A methionine lies amid a mostly nonpolar stretch of helix, with arginines nearby, on the group II intron-encoded protein LtrA from Polyangium sp. 15x6. This patch is the target site for a 73-residue minibinder with three helices. All structures and effects on binding described here come from computer prediction, not from laboratory experiments.

Target sequence: MVERGRGIPCIRDRVAQMAVLLVIGPIFEADMFPWQYGFRTGVDAKMALRRTHFGIADHGAREVIDADLSDYFNTIPHGDLMRCVARRIADSTVLHVVREWLNTPVVERSPNGERRTTAAKDQHRGTPQGGIISPLLANLYFRRFMLAWYMGGAAQRHRAEIVNYADDFVILCQPGHGEAAMETMRRLMVRLGLTLWFDWG

Starting binder: NLKKLFEEYIKQLEELLDELESSSSSSDSEEDKSIIRTGKKIVKKLKKKIKDGDDDESIRKIIREFLKVLRER

The two are predicted to dock like this:
């Protein structure tokens, strides 16, 4: 269990992050795709499972790419992420808080007691895990992939739909389309600067 | 829809403040105690605004003023 409340300066930052979430959360929730189910108010795993089952059972999408976004939080490029935030948010105080938060060193406690700074500030990538605002930012950046997939025509070309849940997503492909869909997904992830673990079935 | 989103986020802020208050000790700084007290007053004010059906911009204005206070300290 992660120990809380040890650092008194953390109280100010945690409250500030929650206040920022109150300001920007509703704005960006309106932008999300309906089938982005992870880390969102009012949606849960059962909704994502029902959508996935519907695609496979009712629409015959029997070729499934199963991707794990767990390393995703560590790979999000800060510059591109801030560009996403700034698309809707002009308030300089809010933008500075988010940028400062992205660059904050992470203190990790392990069984051997070591403290580590993540590579996020050194590589200008990633959002701190466990941060109050991190799930919203991750969803906002994943929306770039969803836009590229649907507005760029990949969904139609490959007859392939995406369902996102939390750190994972699946691409539900009609028979014969899975390999081409996977190659398109790989290209898009490279363009977005992301690293993924995935499995093809 | 928007009202439900504000209610959920305000509930999360209230839960955070309650957690911070219950874990506080006499060694906590007066600044930290003041932040918790101010935050709880903001939660009460936001709940009233939502209950009264006030628009989302008035709610955001209250939160932005709270952010200013947090940043000044």
């Amino acid at each position: 269990m992660v120990e809380r409340g040890r650092g008194i300066p953390c109280i100010r930052d945690r409250v500030a992050q929650m206040a920022v979430l109150l300001v920007i959360g509703p704005i960006f929730e309106a932008d999300m795709f309906p089938w982005q189910y992870g880390f969102r108010t009012g949606v849960d795993a059962k909704m994502a499972l029902r959508r996935t089952h519907f695609g496979i059972a009712d629409h015959g999408a029997r070729e499934v790419i199963d991707a794990d976004l767990s390393d995703y939080f560590n790979t999000i490029p800060h510059g591109d992420l801030m560009r996403c935030v700034a698309r809707r948010i002009a308030d300089s105080t809010v933008l500075h808080v988010v940028r400062e938060w992205l660059n904050t060193p992470v203190v990790e406690r392990s069984p051997n007691g070591e403290r580590r700074t993540t590579a996020a500030k050194d590589q200008h990538r990633g959002t701190p895990q466990g941060g109050i605002i991190s799930p919203l930012l991750a969803n906002l950046y994943f929306r770039r992939f969803m836009l590229a997939w649907y507005m760029g025509g990949a969904a139609q070309r490959h007859r392939a739909e995406i369902v996102n849940y939390a750190d994972d997503f699946v691409i539900l492909c009609q028979p014969g389309h899975g390999e081409a869909a996977m190659e398109t997904m790989r290209r898009l992830m490279v363009r977005l600067g992301l690293t993924l673990w995935f499995d093809w079935g | 829809n928007l009202k439900k989103l504000f209610e959920e986020y305000i509930k999360q802020l209230e839960e955070l403040l309650d957690e911070l208050e219950s874990s506080s000790s006499s060694s906590d700084s007066e600044e930290d105690k003041s932040i918790i007290r101010t935050g709880k007053k903001i939660v009460k004010k936001l709940k009233k605004k939502i209950k009264d059906g006030d628009d989302d911009e008035s709610i955001r204005k209250i939160i932005r003023e709270f952010l200013k206070v947090l940043r000044e300290r």

Each variant is compared with the parent sequence, meaning the best design up to that point. Edits are always in the binder, and target residues are marked as such.

Q: What happens with Y9N in helix 1 and E31D in helix 2?

A: The variant ranks lower. The binder's Y9 spreads its ring across target M18, L21, L22, G25 and P26, whereas the small, polar asparagine reaches only L22. E31 merely grazes target R12, and aspartate makes no lasting contact. The lost aromatic cover is the likelier cause, though the edits are not tested apart.

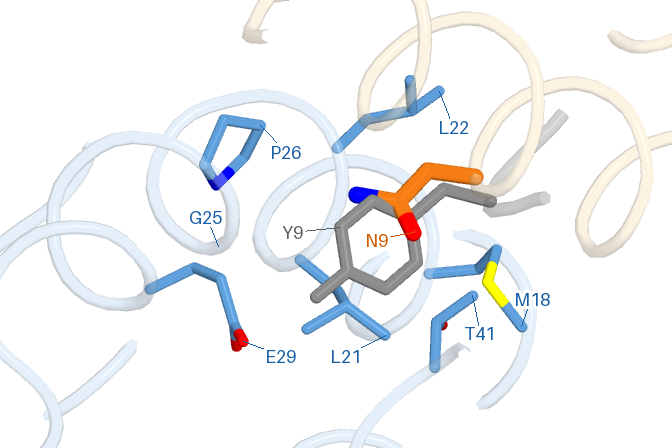
Y9N beside target M18, L21, L22, G25 and P26, with the old side chain gray, the new one orange and target residues blue. These views use one predicted model apiece and draw its polar contacts as dashes; some don't hold up in repeat predictions, and the text doesn't count them.

Q: How does L13R, in helix 1, fare alongside E31D?

A: It ranks far lower, and the binder cannot be placed reliably. Its L13 normally rests against target M18 and L22. Since the previous variant stays docked with E31D, suspicion falls on the arginine, which brings a charge to a greasy surface.

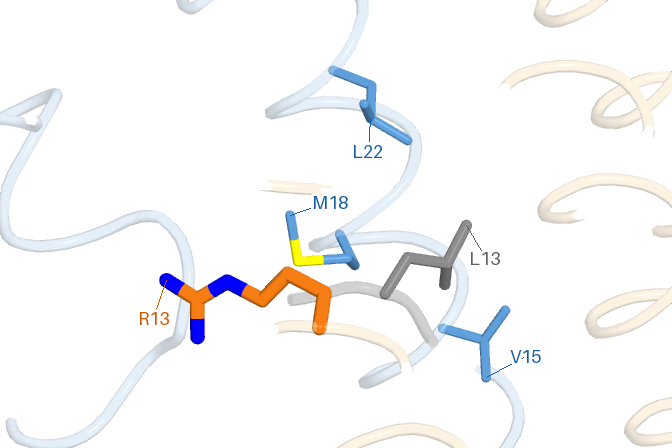
L13R near target V15, M18 and L22, with the variant laid onto the earlier design's pose.

Q: What comes of E8T in helix 1 with L67N in helix 3?

A: The pair ranks lower. Threonine keeps E8's contact with target T41. The binder's L67 covers target A16, A19 and V20; asparagine hydrogen-bonds to the backbone of A19 but lets go of A16. The salt bridge from binder R64 to target D91 also disappears. The new hydrogen bond apparently does not repay these losses.

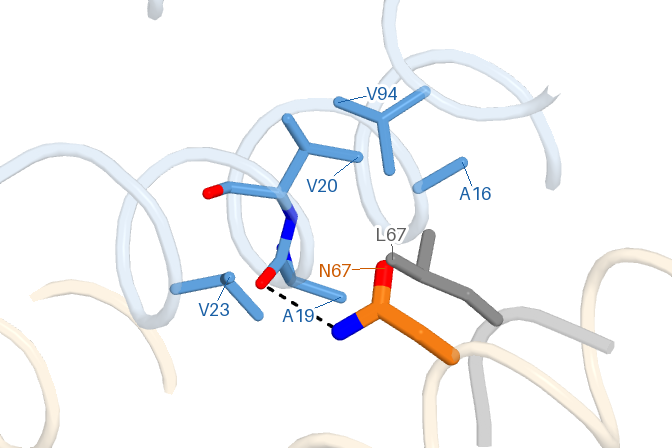
L67N near target A16, A19 and V20.

Q: And R60A with L70Q, both in helix 3?

A: This variant ranks far lower, with no dependable docking arrangement. In the parent sequence, R60 leans on target I27, while L70 lies against target V15 and A16 and makes a backbone hydrogen bond with target R12. Shortening one side chain and making the other polar may loosen the helix at both places.

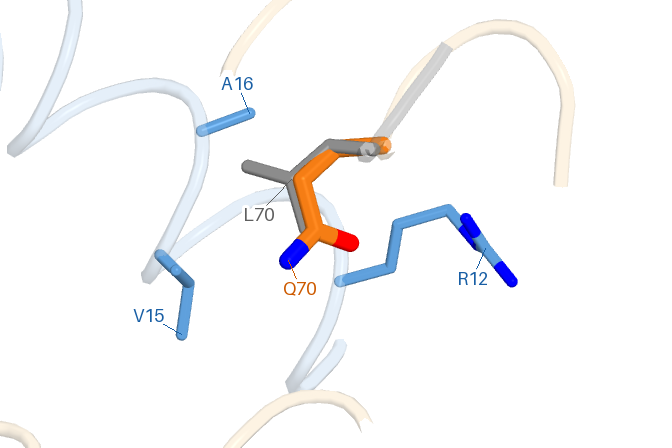
L70Q near target R12, V15 and A16.

Q: What do S27N, in a loop, and I35Q, in helix 2, do?

A: Together they rank far lower, and the binder's placement becomes uncertain. Its S27 has no regular contact with the target, but I35 touches target R12 and V15. Replacing that compact hydrocarbon with a polar amide is the more plausible problem.

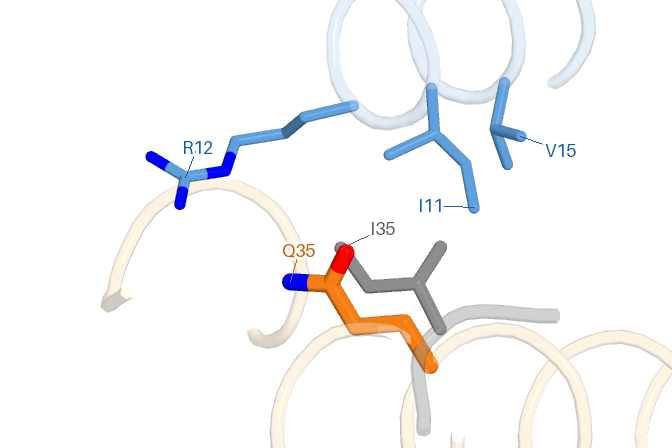
I35Q near target I11, R12 and V15.

Q: Where does S27M with R64Y, in helix 3, land?

A: It ranks higher and becomes the parent sequence. The binder's residue 27 still stays clear of the target. R64 gives up its salt bridge with target D91, and the tyrosine lies against both D91 and target V23. Binder E72 also gains a backbone hydrogen bond with target R12. A ring may suit this partly nonpolar spot better than a charge, although S27M could contribute indirectly.

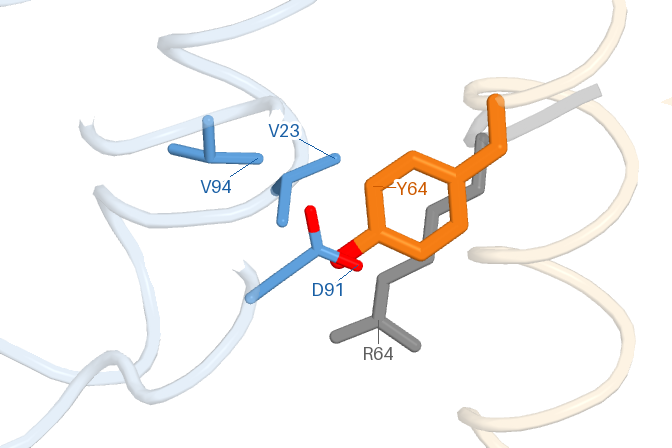
R64Y near target V23, D91 and V94.

Q: What is the effect of I10M and L13N in helix 1?

A: The variant ranks far lower and yields no trustworthy complex. The binder's I10 only brushes target L22, while L13 sits against target M18 and L22. As with arginine earlier, a polar group at position 13 probably matches these hydrophobic neighbours poorly.

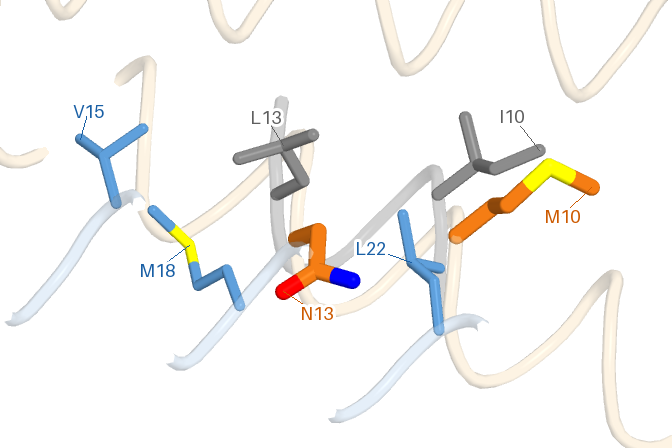
L13N and I10M near target V15, M18 and L22.

Q: How do L16F in helix 1 and L67F in helix 3 compare with the parent sequence?

A: They rank far lower. The binder's F16 keeps leucine's contacts with target R14 and V15 and adds M18 and I132. F67 keeps target A16 and V20 and adds V97. Meanwhile, binder Y9 loses target M18, and E72 loses its hydrogen bond. The contacts hardly explain so large a drop, though the rings may disturb the fit.

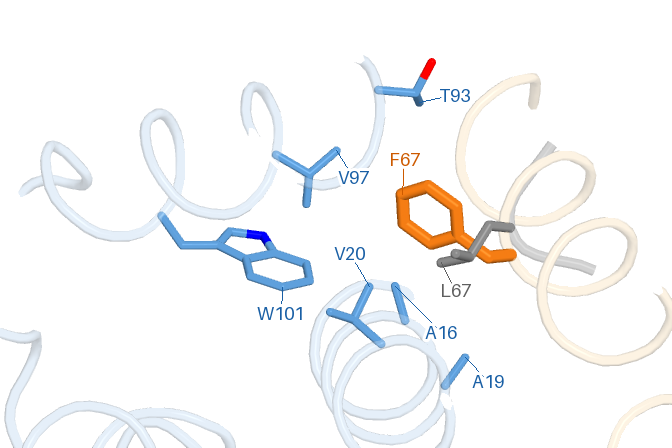
L67F near target A16, V20 and V97.

Q: What follows from I35S with I63K, in helix 3?

A: The result ranks far lower, and no binding mode is predicted with confidence. The binder's I35 normally meets target R12 and V15, and I63 nestles among target A19, L22 and V23. Serine removes nonpolar bulk, while lysine brings a charge among hydrocarbons; either could be responsible.

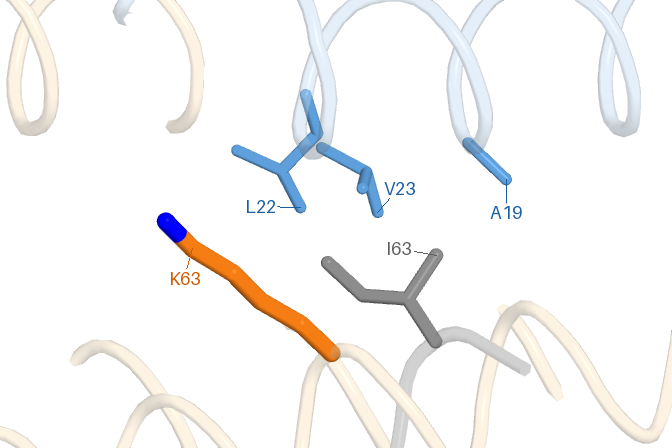
I63K near target A19, L22 and V23.

Q: What about I35V with F66Y, in helix 3?

A: The ranking is about the same, and the parent sequence stays. The binder's V35 keeps target R12 but loses V15, and Y66 keeps target V15 but loses the A19 contact that phenylalanine makes. Binder E31 loses a salt bridge with target R12, while V69 gains a backbone hydrogen bond to it. Valine retains isoleucine's branched, nonpolar character, which may explain why it is tolerated.

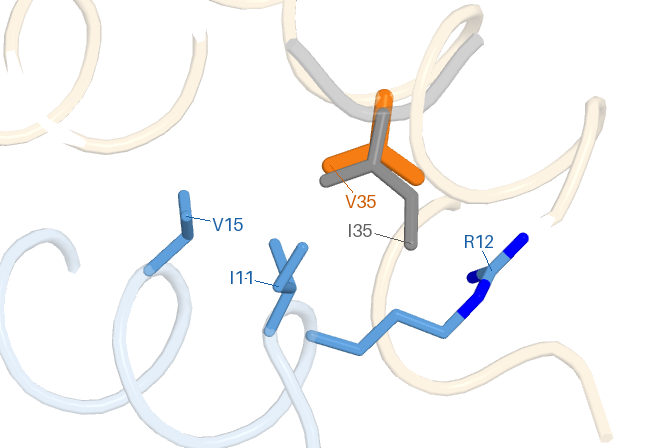
I35V near target I11, R12 and V15.

Q: How does E8S perform with D32E, in helix 2?

A: It ranks roughly level, and neither edit is kept. Serine preserves the contact with target T41 and adds a hydrogen bond to it. The longer E32 reaches target I8 as well as I11, but binder E72 loses its hydrogen bond with target R12. These small changes at the rim seem to balance.

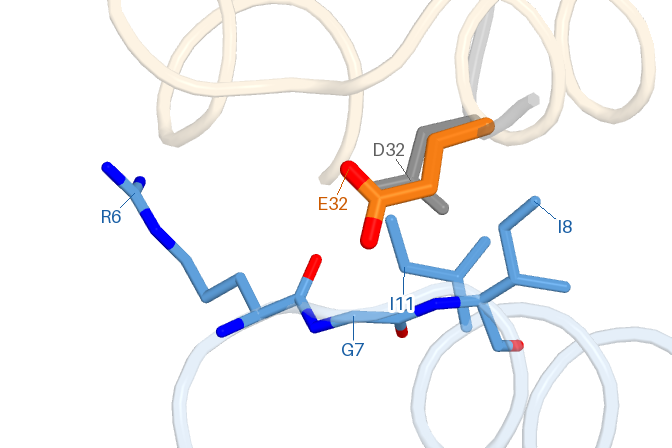
D32E near target I8 and I11.

Q: What do Y9N and E31D do now that the parent sequence carries S27M and R64Y?

A: Again they rank lower. The binder's N9 touches only target L22, abandoning the tyrosine's broad footprint from M18 to P26. This time the shorter D31 also forfeits a salt bridge that E31 makes with target R12, so both edits may carry a cost.

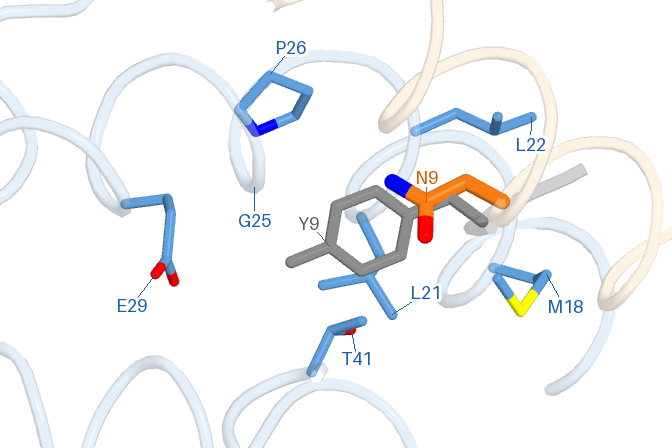
Y9N near target M18, L21, L22, G25 and P26.

Q: What happens when E8T is paired with L20M in helix 1?

A: This combination ranks lower. The binder's T8 still touches target T41, and M20 extends leucine's contact with target I11 to R14 and V15. The contacts do not account for the decline. E8T appears in an earlier lower-ranked variant too, and threonine's modest helix propensity may play a part.

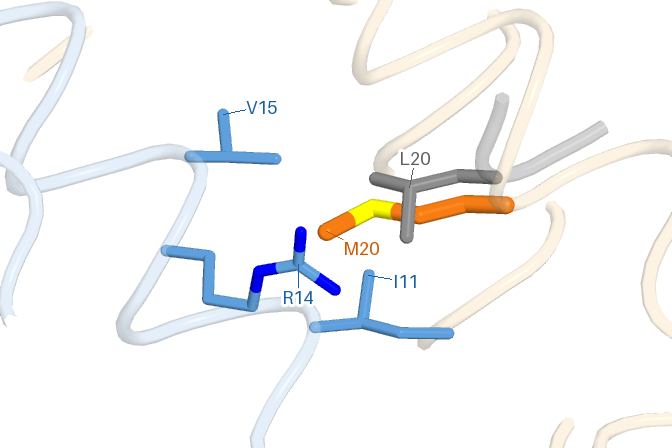
L20M near target I11, R14 and V15.

Q: And L20Y with S24Y, also in helix 1?

A: The variant ranks higher, and both edits are carried forward. The binder's Y20 keeps target I11 and adds R12, whose long side chain can lie along an aromatic ring. Y24, like serine, makes no persistent target contact. Binder L17 gains target V15 and E19 gains target I11, while binder D32, I35 and L67 lose target I11, V15 and A16, respectively. Y20 looks the more direct contributor, but is not isolated.

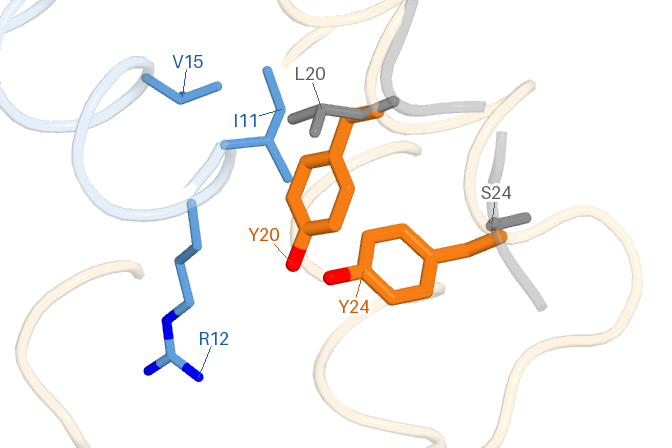
L20Y and S24Y near target I11, R12 and V15, with the old binder laid onto the new pose.

Q: What results from Q12R in helix 1 and I63A in helix 3?

A: They rank higher, giving a new parent sequence. The binder's new R12 touches target M18, as glutamine does. A63 keeps target L22 but releases A19 and V23. Hydrogen bonds appear from binder E8 to target T41 and from binder Y64 to target D91. Unlike lysine, alanine shrinks position 63 without adding charge, perhaps letting its neighbours settle, though the credit cannot be divided between the edits.

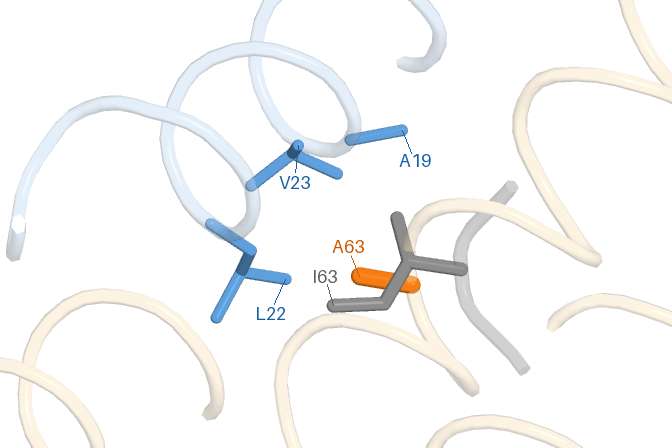
I63A near target A19, L22 and V23.

Q: How do F6N in helix 1 and R71Y in helix 3 fare?

A: The ranking barely moves, so the parent sequence stands. The binder's F6 rests on target P26, whereas asparagine only skims P26 and L22; binder D56 picks up a contact with P26. Y71 keeps target V97 and trades arginine's salt bridge with target E100 for contacts with A16 and W101. Gains and losses may cancel.

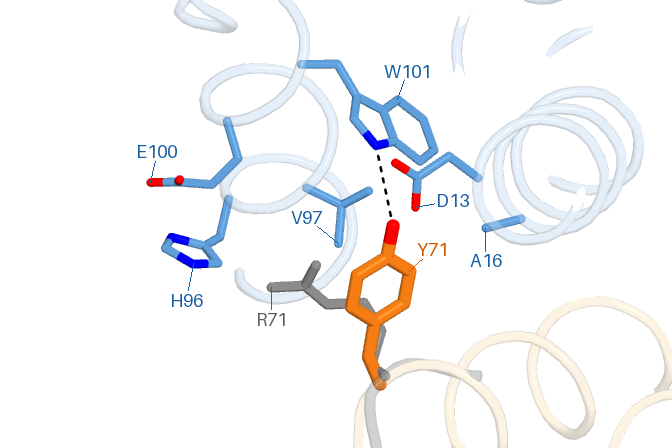
R71Y near target A16, V97, E100 and W101.

Q: What do E19N in helix 1 and L70D in helix 3 bring?

A: The variant ranks lower. The binder's N19 loses glutamate's salt bridge with target R14 and its contact with I11. D70 forms a salt bridge with target R12 but gives up leucine's hold on target V15 and A16. Binder Y9 and L16 also slip off target M18. The new charge pairing seems a poor exchange for these losses.

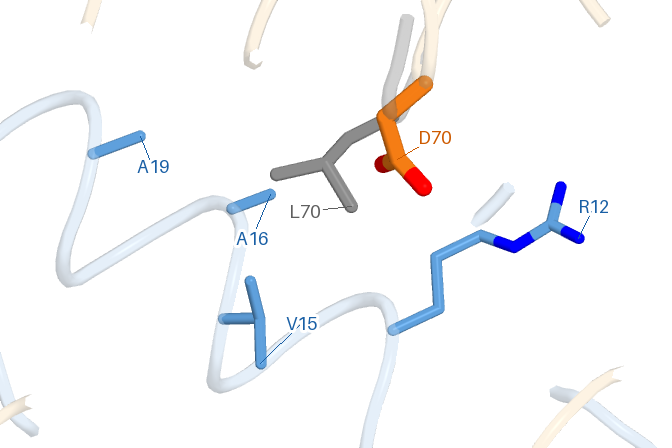
L70D near target R12, V15, A16 and A19.

Q: What happens with L13H and L70D together?

A: They rank far lower, and the binder shifts on the target. Its H13 touches target L21 and L22 in addition to leucine's partner M18, but D70 has no stable contact. Binder Y9 and R12 both lose target M18, and E8 loses its hydrogen bond with target T41. Histidine's polar ring may displace helix 1, compounding the loss of L70.

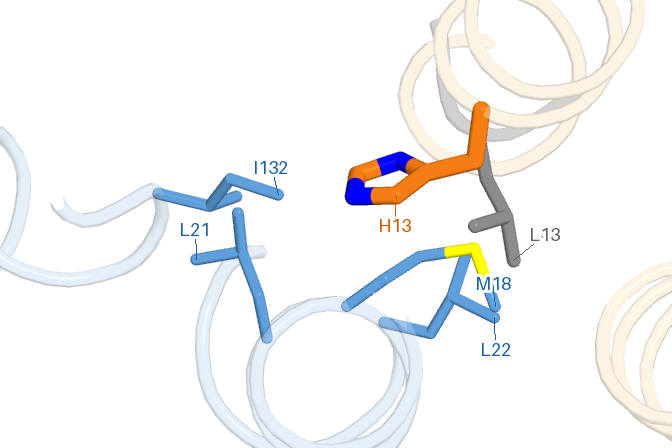
L13H near target M18, L21 and L22, with the old binder laid onto the new pose.

The best design overall carries Q12R, L20Y, S24Y, S27M, I63A and R64Y. It ranks far higher than the starting binder, and its interface is predicted with confidence.

Final binder: NLKKLFEEYIKRLEELLDEYESSYSSMDSEEDKSIIRTGKKIVKKLKKKIKDGDDDESIRKIAYEFLKVLRER

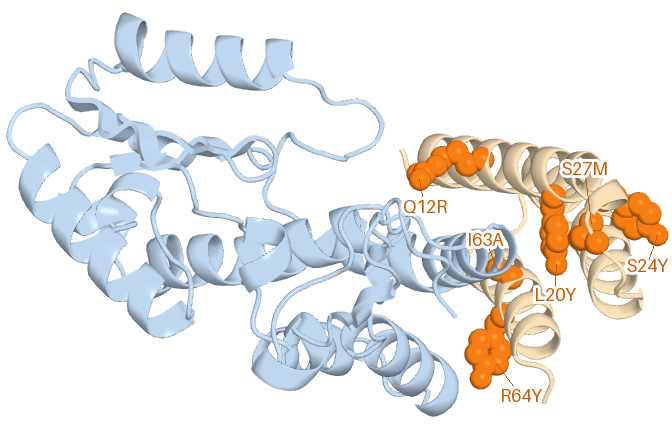
The whole final complex, with the target pale blue, the binder pale orange and the side chains that differ from the start as orange spheres.

The predictions favor a binder that covers the target's nonpolar stretch from V15 to P26 with well-fitted hydrophobic side chains. On helix 1, that means tyrosine at position 9 and leucines at 13 and 16, gathered around target M18. On helix 3, it means leucines at 67 and 70 over target V15, A16, A19 and V20, with room for a small alanine at 63. Position 35 suits isoleucine or valine.

Toward the edges, the predictions favor tyrosine at binder position 20 against target I11 and R12, and at 64 beside target D91. The best design also keeps salt bridges from binder E19, E31 and R71 to target R14, R12 and E100, respectively, though the last appears replaceable.

Because edits come in pairs, these preferences are inferences. The changes to avoid are polar or charged replacements at binder positions 9, 13, 35, 63, 67 and 70, and phenylalanines at 16 and 67 together. Extra contacts alone do not guarantee stronger predicted binding.